Designing a minibinder against an Oscillatoriales protein

The target is a restriction endonuclease PLD domain-containing protein from Oscillatoriales.

Target sequence: MSIPALTPATPYVDISLSRVDAQQKSNLNTFFGKGRESKSTGKIIPRDWYEVEIIVDTGTTNNPVYPQGDFTAHTDDGSKFPCRTQGDNYKNLRSKEDLKILGRWIKGKLEQSGALNKFDPVTSQTLQNYGRDYIRLYKLSDSDYYLEF

Starting binder: MEEEEFEKLSIEELYKRMKKGRKAAKKYFKEKEVDEDFENAVFGLYNIFKFTYLDPDYSPSEKKKALLKIIKNLKSLVKENGSDPELFKELFDN

Modelled complex:
């Protein structure tokens, strides 16, 4: 085991999801955004339900614990996947290879708890019913974070 | 319903049918194990349909043309991912 264990002293940063009502077609609600048109067929390609790209507040991106660039996420359900922060001030937090991986973890938890019905928007009421409106990122090392939701 | 029959319907009639179709699809996918990518694409197209219907920036003719294109897309998706006559009927022949 090459990564440090999680302890009460492990530094963390909380990624707020509280602006979800203002982000009805982005962030956790990317599913409701515009699709894109295939150049070859003219068909509309919808966003997948699990596509997520979190938009992080400037105060949070300035926190020295906040990851800048690539890191490995270790989730509270035992999954492990590469993530990155990118864009202006590293404000866009996503799973690295596929936007659906992070979204399956977040929305899967919301669905399993009964707070979110599949294909319904995520709202402030959804997060209140779930009992948490933030994701906690514990810094285990420069390259590995434990994600709690 | 054939494409020509949909073209005769008003935008409001199209929306009513697509709301019924979405409700039927939700019931169908709740009761049946289907490919997740197919299910997500079906509901994605219903969502884009609703978004397009509600968009005030379309002229009436542009809106109807866009809505009919989405319906055609949905028919093709259903045919390519399953030939279940019950689902097709519930979505398009209601």
């Amino acid at each position: 085991m090459s990564i440090p264990a999680l302890t009460p002293a492990t530094p963390y940063v909380d990624i707020s999801l509280s602006r979800v009502d203002a982000q009805q077609k982005s962030n956790l609600n990317t599913f409701f955004g515009k699709g894109r048109e295939s150049k070859s067929t003219g068909k509309i390609i919808p966003r997948d339900w699990y596509e997520v790209e979190i938009i992080v507040d400037t105060g949070t991106t300035n926190n020295p614990v906040y990851p800048q660039g690539d890191f490995t996420a270790h989730t509270d359900d035992g999954s492990k996947f590469p993530c990155r922060t990118q864009g202006d001030n590293y404000k866009n937090l996503r799973s690295k290879e596929d936007l659906k991986i992070l979204g399956r973890w977040i929305k899967g938890k919301l669905e399993q708890s009964g707070a979110l019905n599949k294909f319904d928007p995520v709202t402030s009421q959804t997060l209140q019913n779930y009992g948490r409106d933030y994701i906690r990122l514990y810094k285990l090392s420069d390259s590995d974070y434990y994600l709690e939701f | 319903m054939e494409e020509e029959e949909f073209e005769k319907l008003s935008i409001e009639e199209l929306y009513k049918r697509m709301k019924k179709g979405r409700k039927a699809a939700k019931k169908y996918f709740k009761e049946k194990e289907v490919d997740e990518d197919f299910e997500n694409a079906v509901f994605g197209l219903y969502n884009i349909f609703k978004f397009t219907y509600l968009d005030p920036d379309y002229s009436p003719s542009e809106k109807k043309k866009a809505l009919l294109k989405i319906i055609k897309n949905l028919k093709s998706l259903v045919k390519e991912n399953g030939s279940d006559p019950e689902l097709f009927k519930e979505l398009f022949d209601n």

All structures and binding effects here are model predictions, so experiments might show something different.

1. Q: In the binder's third helix, Glu39 pairs with target Lys118 and touches Phe119, Leu45 rests on target Ile44 and Pro46, and Asn47 meets target Phe31 and Phe32. Could you tell me whether E39R+L45A+N47S improves predicted affinity?
A: No, predicted affinity drops sharply, and no reliable binding arrangement emerges. Charge reversal and reduced packing may both contribute. The starting design remains the current lead.

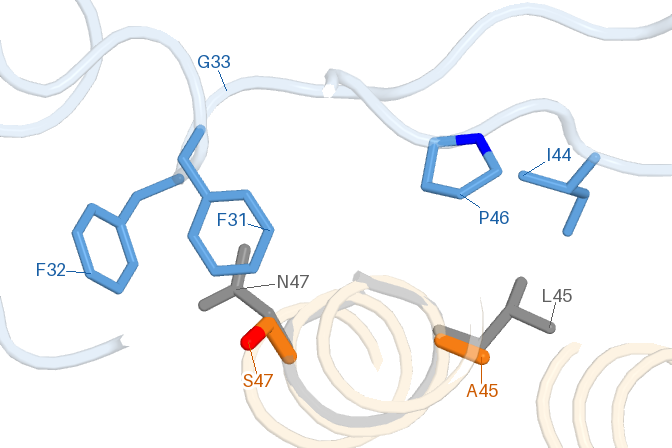
N47S and L45A overlaid on the earlier pose near target Phe31, Phe32, Ile44 and Pro46, with old side chains gray, new ones orange and target residues blue. The close-ups each come from a single predicted structure, whose polar contacts are dashed; the text goes by what most predictions agree on, which may be fewer bonds.

2. Q: Binder Arg22 (helix 2) grazes target Phe119, Leu45 covers target Ile44 and Pro46, and Asn73 (helix 4) meets target Lys43 and hydrogen-bonds to Ile44's backbone. Is R22Y+L45R+N73Y worth synthesizing?
A: No, it is predicted to bind far worse. Its placement is uncertain, but a charge against that nonpolar patch is plausibly costly.

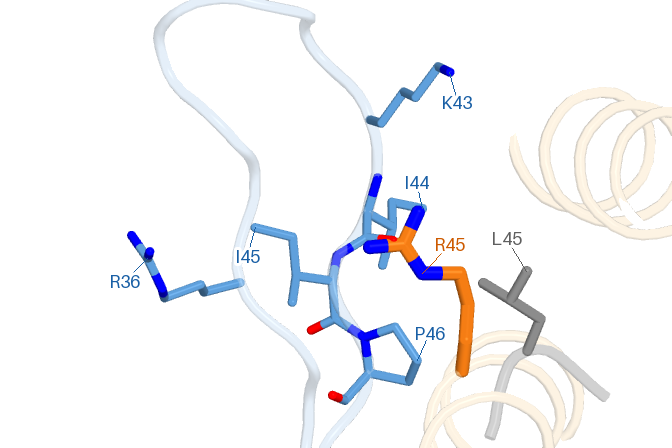
L45R overlaid on the earlier pose, beside target Ile44 and Pro46.

3. Q: In binder helix 3, Asn40 hydrogen-bonds to target Asp48 and Lys118, while Gly44 brushes target Phe31 and Pro46. How would you characterise N40H+G44F?
A: Unfavourable: modelled binding suffers greatly, with no dependable pose. There may be too little room for the added rings.

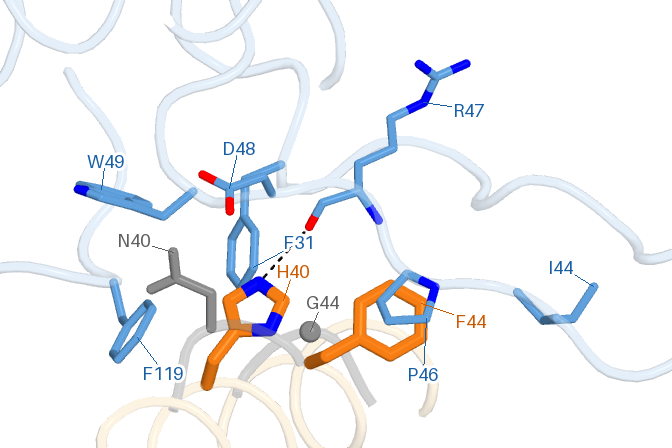
N40H and G44F near target Phe31, Pro46 and Asp48.

4. Q: Binder Ile48 (helix 3) and Ile70 (helix 4) both touch target Ile44, and the former also reaches target Pro46. What affinity change is expected for I48Q+I70V?
A: A large predicted decrease. The binder cannot be placed reliably, perhaps because added polarity and a shorter side chain weaken this hydrophobic cluster.

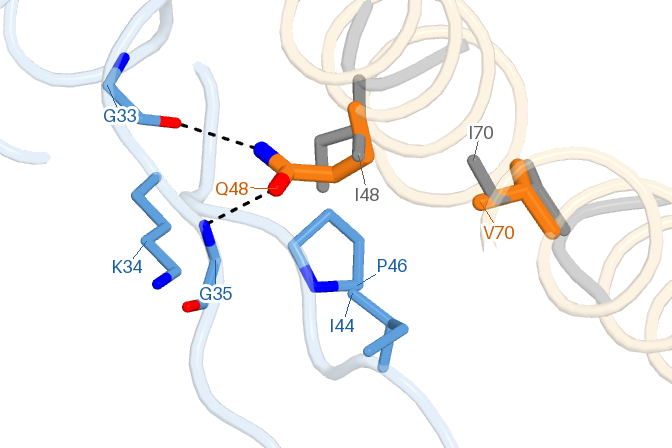
I48Q and I70V beside target Ile44 and Pro46.

5. Q: Binder Glu3 (helix 1) and Tyr46 (helix 3) make no lasting target contact. Could E3L+Y46I boost predicted binding?
A: Yes, predicted binding improves, making this the current lead. Neither new residue engages the target, so direct contacts don't explain the gain. Binder Asn40 does switch its hydrogen bonds from target Asp48 and Lys118 to the backbone of Arg47 and Trp49.

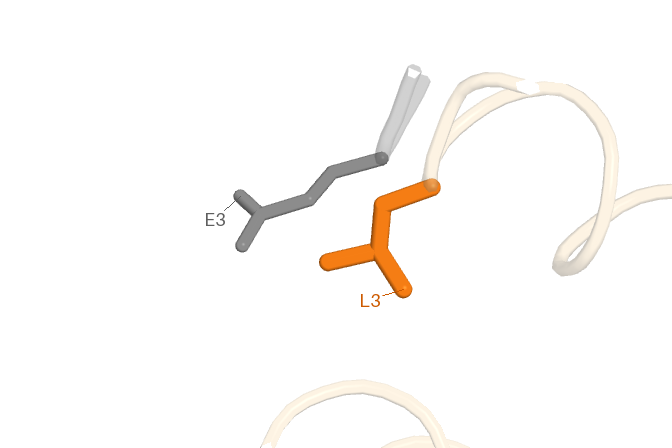
E3L, with no target residue close enough to draw.

6. Q: In binder helix 3, Phe43 leans on target Phe119, and Leu45 on target Ile44 and Pro46. Does F43W+L45P gain or lose predicted affinity?
A: It loses predicted affinity heavily, and no convincing complex forms. Proline probably disrupts the helix, and tryptophan may add crowding.

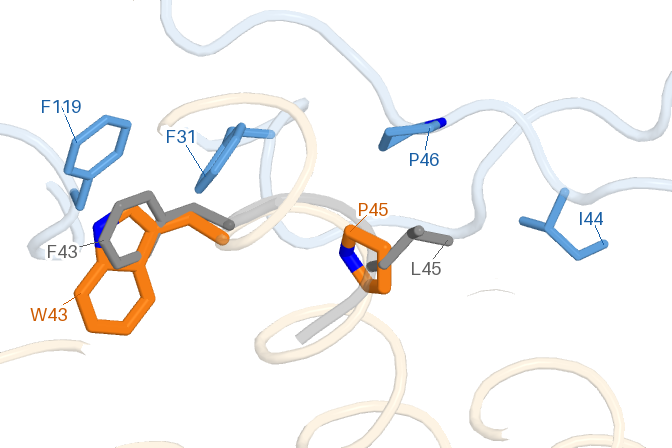
F43W and L45P near target Ile44, Pro46 and Phe119.

7. Q: Binder Glu39 touches target Phe119, Leu45 covers target Ile44 and Pro46, and Asn73 holds target Lys43 and Ile44's backbone. Could you say whether E39R+L45F+N73Q improves computed affinity?
A: No, computed affinity falls steeply. Gln73 keeps the backbone bond, but Arg39 approaches the target's like-charged Lys118, Phe45 loses target Ile44, and binder Asn40 loses both backbone bonds. Repulsion and poorer fit are likely contributors.

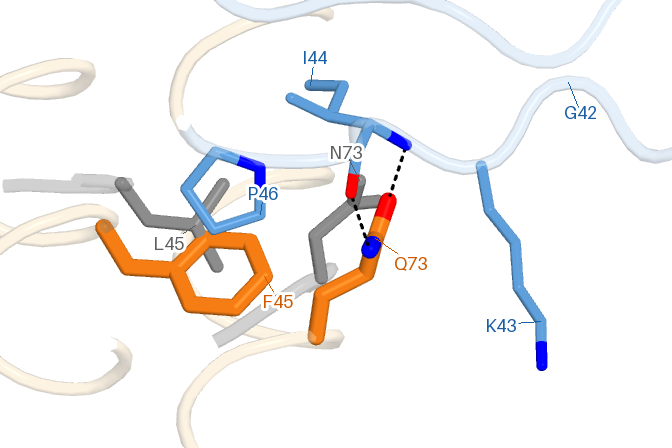
N73Q and L45F beside target Lys43, Ile44 and Pro46.

8. Q: Binder Phe43 contacts target Phe119, while Asn73 meets target Lys43 and Ile44's backbone. Is F43M+N73D worth making?
A: Yes, it is predicted to bind better and becomes the current lead. Both replacements preserve those contacts. Binder Ser76 gains a hydrogen bond to target Lys43, though Lys69 loses its salt bridge to target Glu37. Aspartate's negative charge may suit target Lys43, but methionine could also contribute.

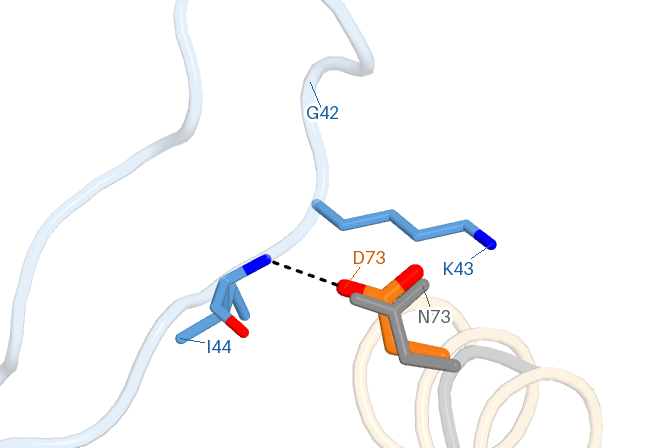
N73D beside target Gly42, Lys43 and Ile44.

9. Q: Binder Phe51 (helix 3) lies against target Lys25 and Phe32, and Ser76 (helix 4) hydrogen-bonds to target Lys43. What is the effect of F51W+S76A?
A: Neutral: predicted binding is about the same, so the current lead stays. Trp51 trades target Phe32 for Lys34, and Ala76 loses the hydrogen bond. New packing by binder Ile48 and Ile70 against target Ile44 may compensate.

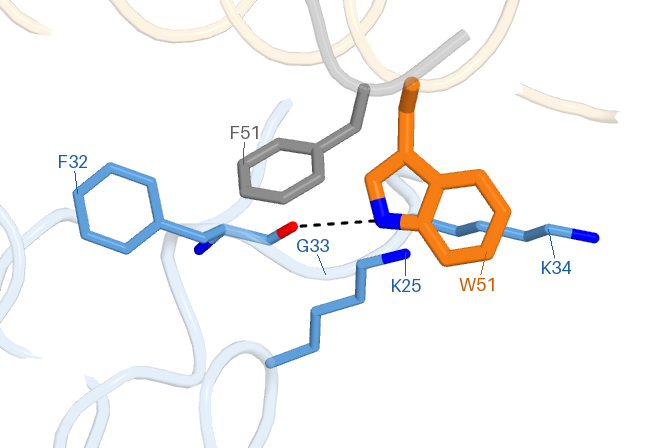
F51W near target Lys25, Phe32 and Lys34.

10. Q: Binder Lys26 (helix 2) pairs with target Asp120, Ala41 (helix 3) skims target Pro46, and Phe51 touches target Lys25 and Phe32. What affinity change is expected for K26L+A41D+F51R?
A: A predicted increase, making this the current lead. Leu26 gives up the salt bridge, Asp41 settles against target Pro46, and Arg51 lies along target Lys25, Gly33 and Lys34. The added packing may outweigh arginine's repulsion by those lysines, though no mutation can be singled out.

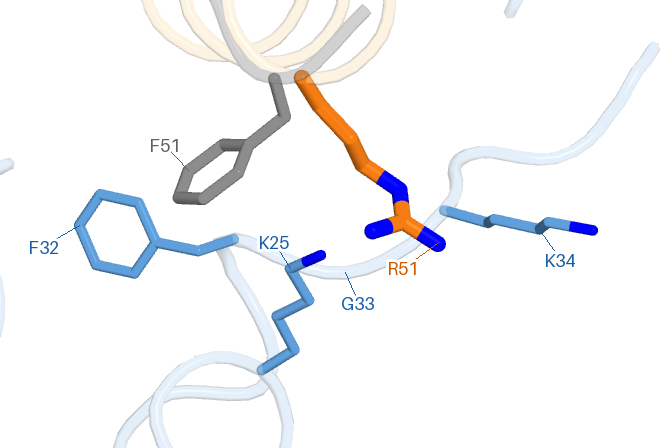
F51R near target Lys25, Gly33 and Lys34.

11. Q: In binder helix 4, Lys69 and Asp73 hydrogen-bond to the target backbone at Gly42 and Ile44, respectively. Could K69Q+D73E strengthen modelled binding?
A: No, modelled binding weakens greatly. Glu73 keeps its bond, but Gln69 disengages, and binder Asp41 and Ser76 lose their contacts with target Pro46 and Lys43. Side-chain length may matter along this target segment.

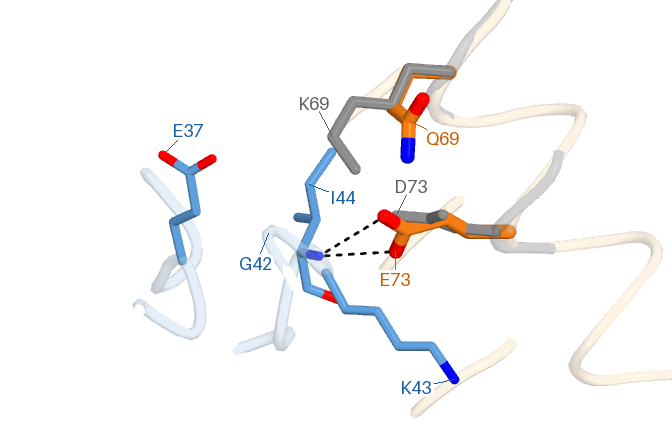
D73E and K69Q near target Gly42, Lys43 and Ile44.

12. Q: In binder helix 3, Glu36 forms salt bridges with target Arg104 and Lys118, Asn40 bonds to the target backbone at Arg47 and Trp49, and Asp41 touches target Pro46. Does E36K+N40I+D41N gain or lose predicted affinity?
A: It loses a great deal of predicted affinity. Lys36 makes no steady contact, Asn41 only grazes its partner, and Ile40 rests on target Asp48 and Phe119. Isoleucine's side chain cannot hydrogen-bond, which probably contributes.

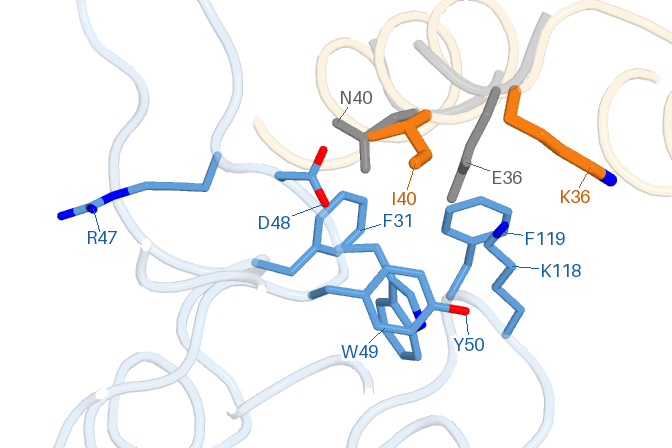
N40I and E36K near target Arg47, Trp49 and Lys118.

13. Q: Binder Glu36 pairs with target Arg104 and Lys118, and Leu45 covers target Ile44 and Pro46. Could you tell me whether E36Q+L45I improves predicted affinity?
A: No, predicted affinity is roughly steady, and the current lead stays. Gln36 loses both salt bridges, and Ile45 retains only target Pro46. Those bridges appear dispensable, and a similarly sized hydrophobic residue seems acceptable at binder position 45.

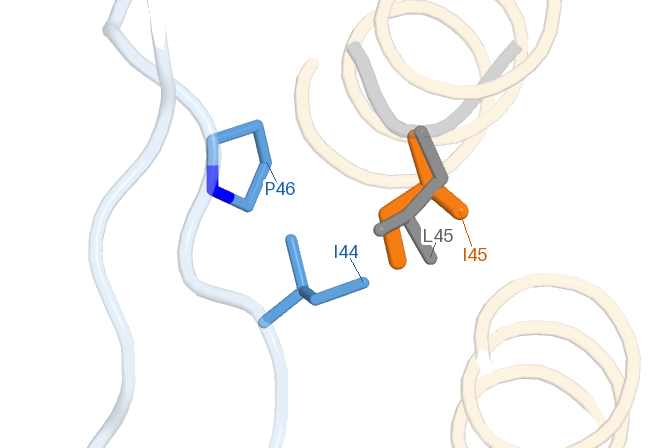
L45I beside target Ile44 and Pro46.

14. Q: Binder Asn47 sits against target Phe31 and Phe32, and Ile48 against target Pro46. Is N47K+I48V worth synthesizing?
A: No, it is expected to bind far worse. Lys47 adds hydrogen bonds to the target backbone at Phe31 and Gly33, and Val48 reaches target Ile44. However, binder Arg22 loses its bonds to target Phe119 and Asp120, and Asp41 nears target Asp48, suggesting an unfavourable shift elsewhere.

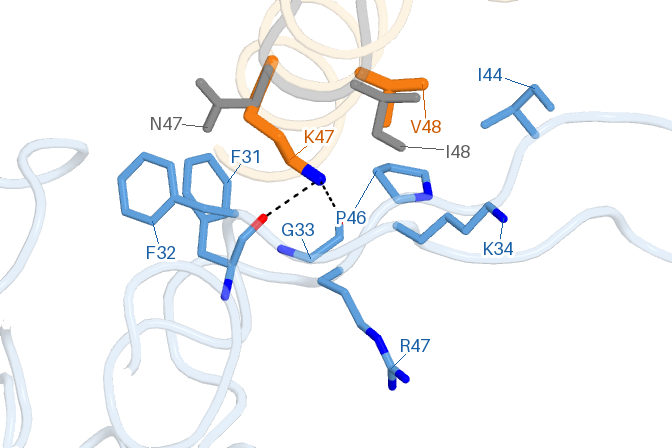
N47K and I48V near target Phe31, Gly33 and Pro46.

15. Q: Binder Glu39 pairs with target Lys118, Asn40 holds the target backbone at Arg47 and Trp49, and Ser76 bonds to target Lys43. How would you characterise E39K+N40E+S76H?
A: Unfavourable: computed binding suffers severely. His76 keeps its bond, but Lys39 loses the salt bridge. Glu40 takes over that pairing while abandoning the backbone bonds and sitting near the target's acidic Asp48, probably a poor exchange.

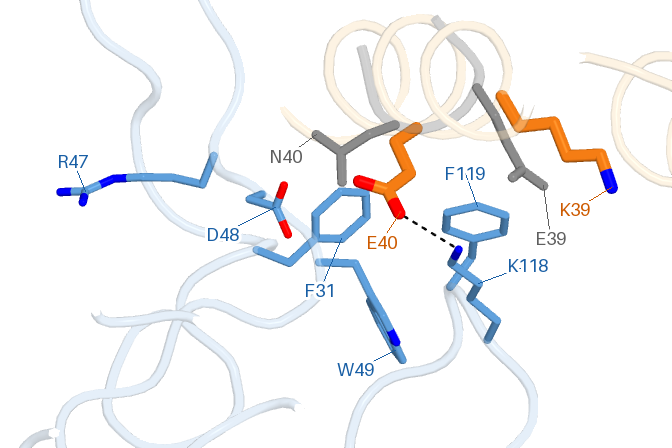
N40E and E39K near target Asp48, Lys118 and Phe119.

16. Q: Binder Glu39 engages target Lys118 and Phe119, while Asn47 touches target Phe31 and Phe32. What affinity change is expected for E39N+N47K?
A: A large predicted decrease. Asn39 lacks the salt bridge, while Lys47 again bonds to the target backbone. Both Lys47 variants fare poorly, so confining a charge beside these phenylalanines may cost more than the bonds repay, though neither isolates it.

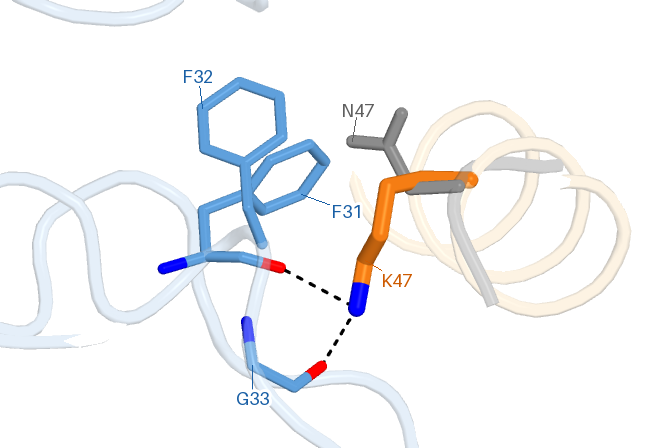
N47K beside target Phe31, Phe32 and Gly33.

17. Q: Binder Asn40 bonds to the target backbone at Arg47 and Trp49, as binder Asp73 does at Ile44. Could N40Y+D73G boost predicted binding?
A: No, predicted binding falls sharply. Tyr40 contacts target Trp49, Tyr50, Lys118 and Phe119, but Gly73 disengages, and binder Glu36 and Glu39 lose their bridges to target Lys118. The extra packing apparently cannot replace the lost polar contacts.

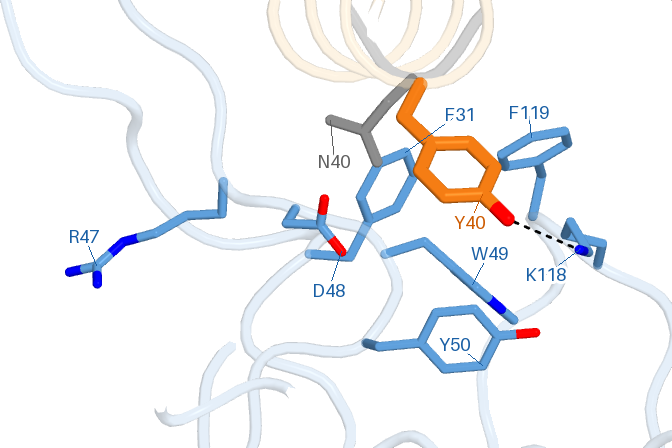
N40Y near target Trp49, Tyr50, Lys118 and Phe119.

The best design is variant 10, carrying E3L+K26L+A41D+F43M+Y46I+F51R+N73D. It is predicted to bind far better than the start, with a confidently modelled interface.

Final binder: MELEEFEKLSIEELYKRMKKGRKAALKYFKEKEVDEDFENDVMGLINIFKRTYLDPDYSPSEKKKALLKIIKDLKSLVKENGSDPELFKELFDN

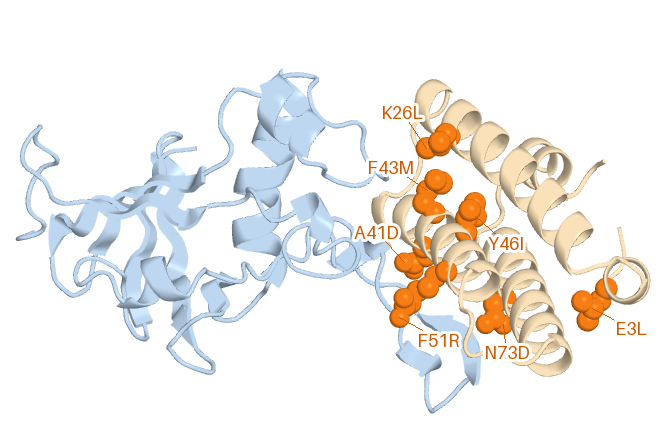
The final complex, with the target pale blue, the binder pale orange and mutated side chains as orange spheres.

The predictions favour an interface carried by binder helices 3 and 4. On helix 3, they favour compact, polar Asn40 against the target backbone at Arg47 and Trp49, acidic Glu39 beside target Lys118, and neutral Asn47 against target Phe31 and Phe32. Medium-sized hydrophobic residues suit positions 45 and 48 over target Ile44 and Pro46, and Met43 suits target Phe119. Binder Asp41 and Arg51 add packing, though their benefit is seen only together with Leu26.

On helix 4, they favour long Lys69 and short, polar Asp73 along the target backbone at Gly42 and Ile44, with binder Ser76 and Glu80 engaging target Lys43.

They argue against positive charge at binder positions 39 and 47, larger residues at 40, tiny, charged, aromatic or helix-breaking residues at 45, and glycine or longer side chains at 73. Each of these warnings is inferred from variants with several mutations.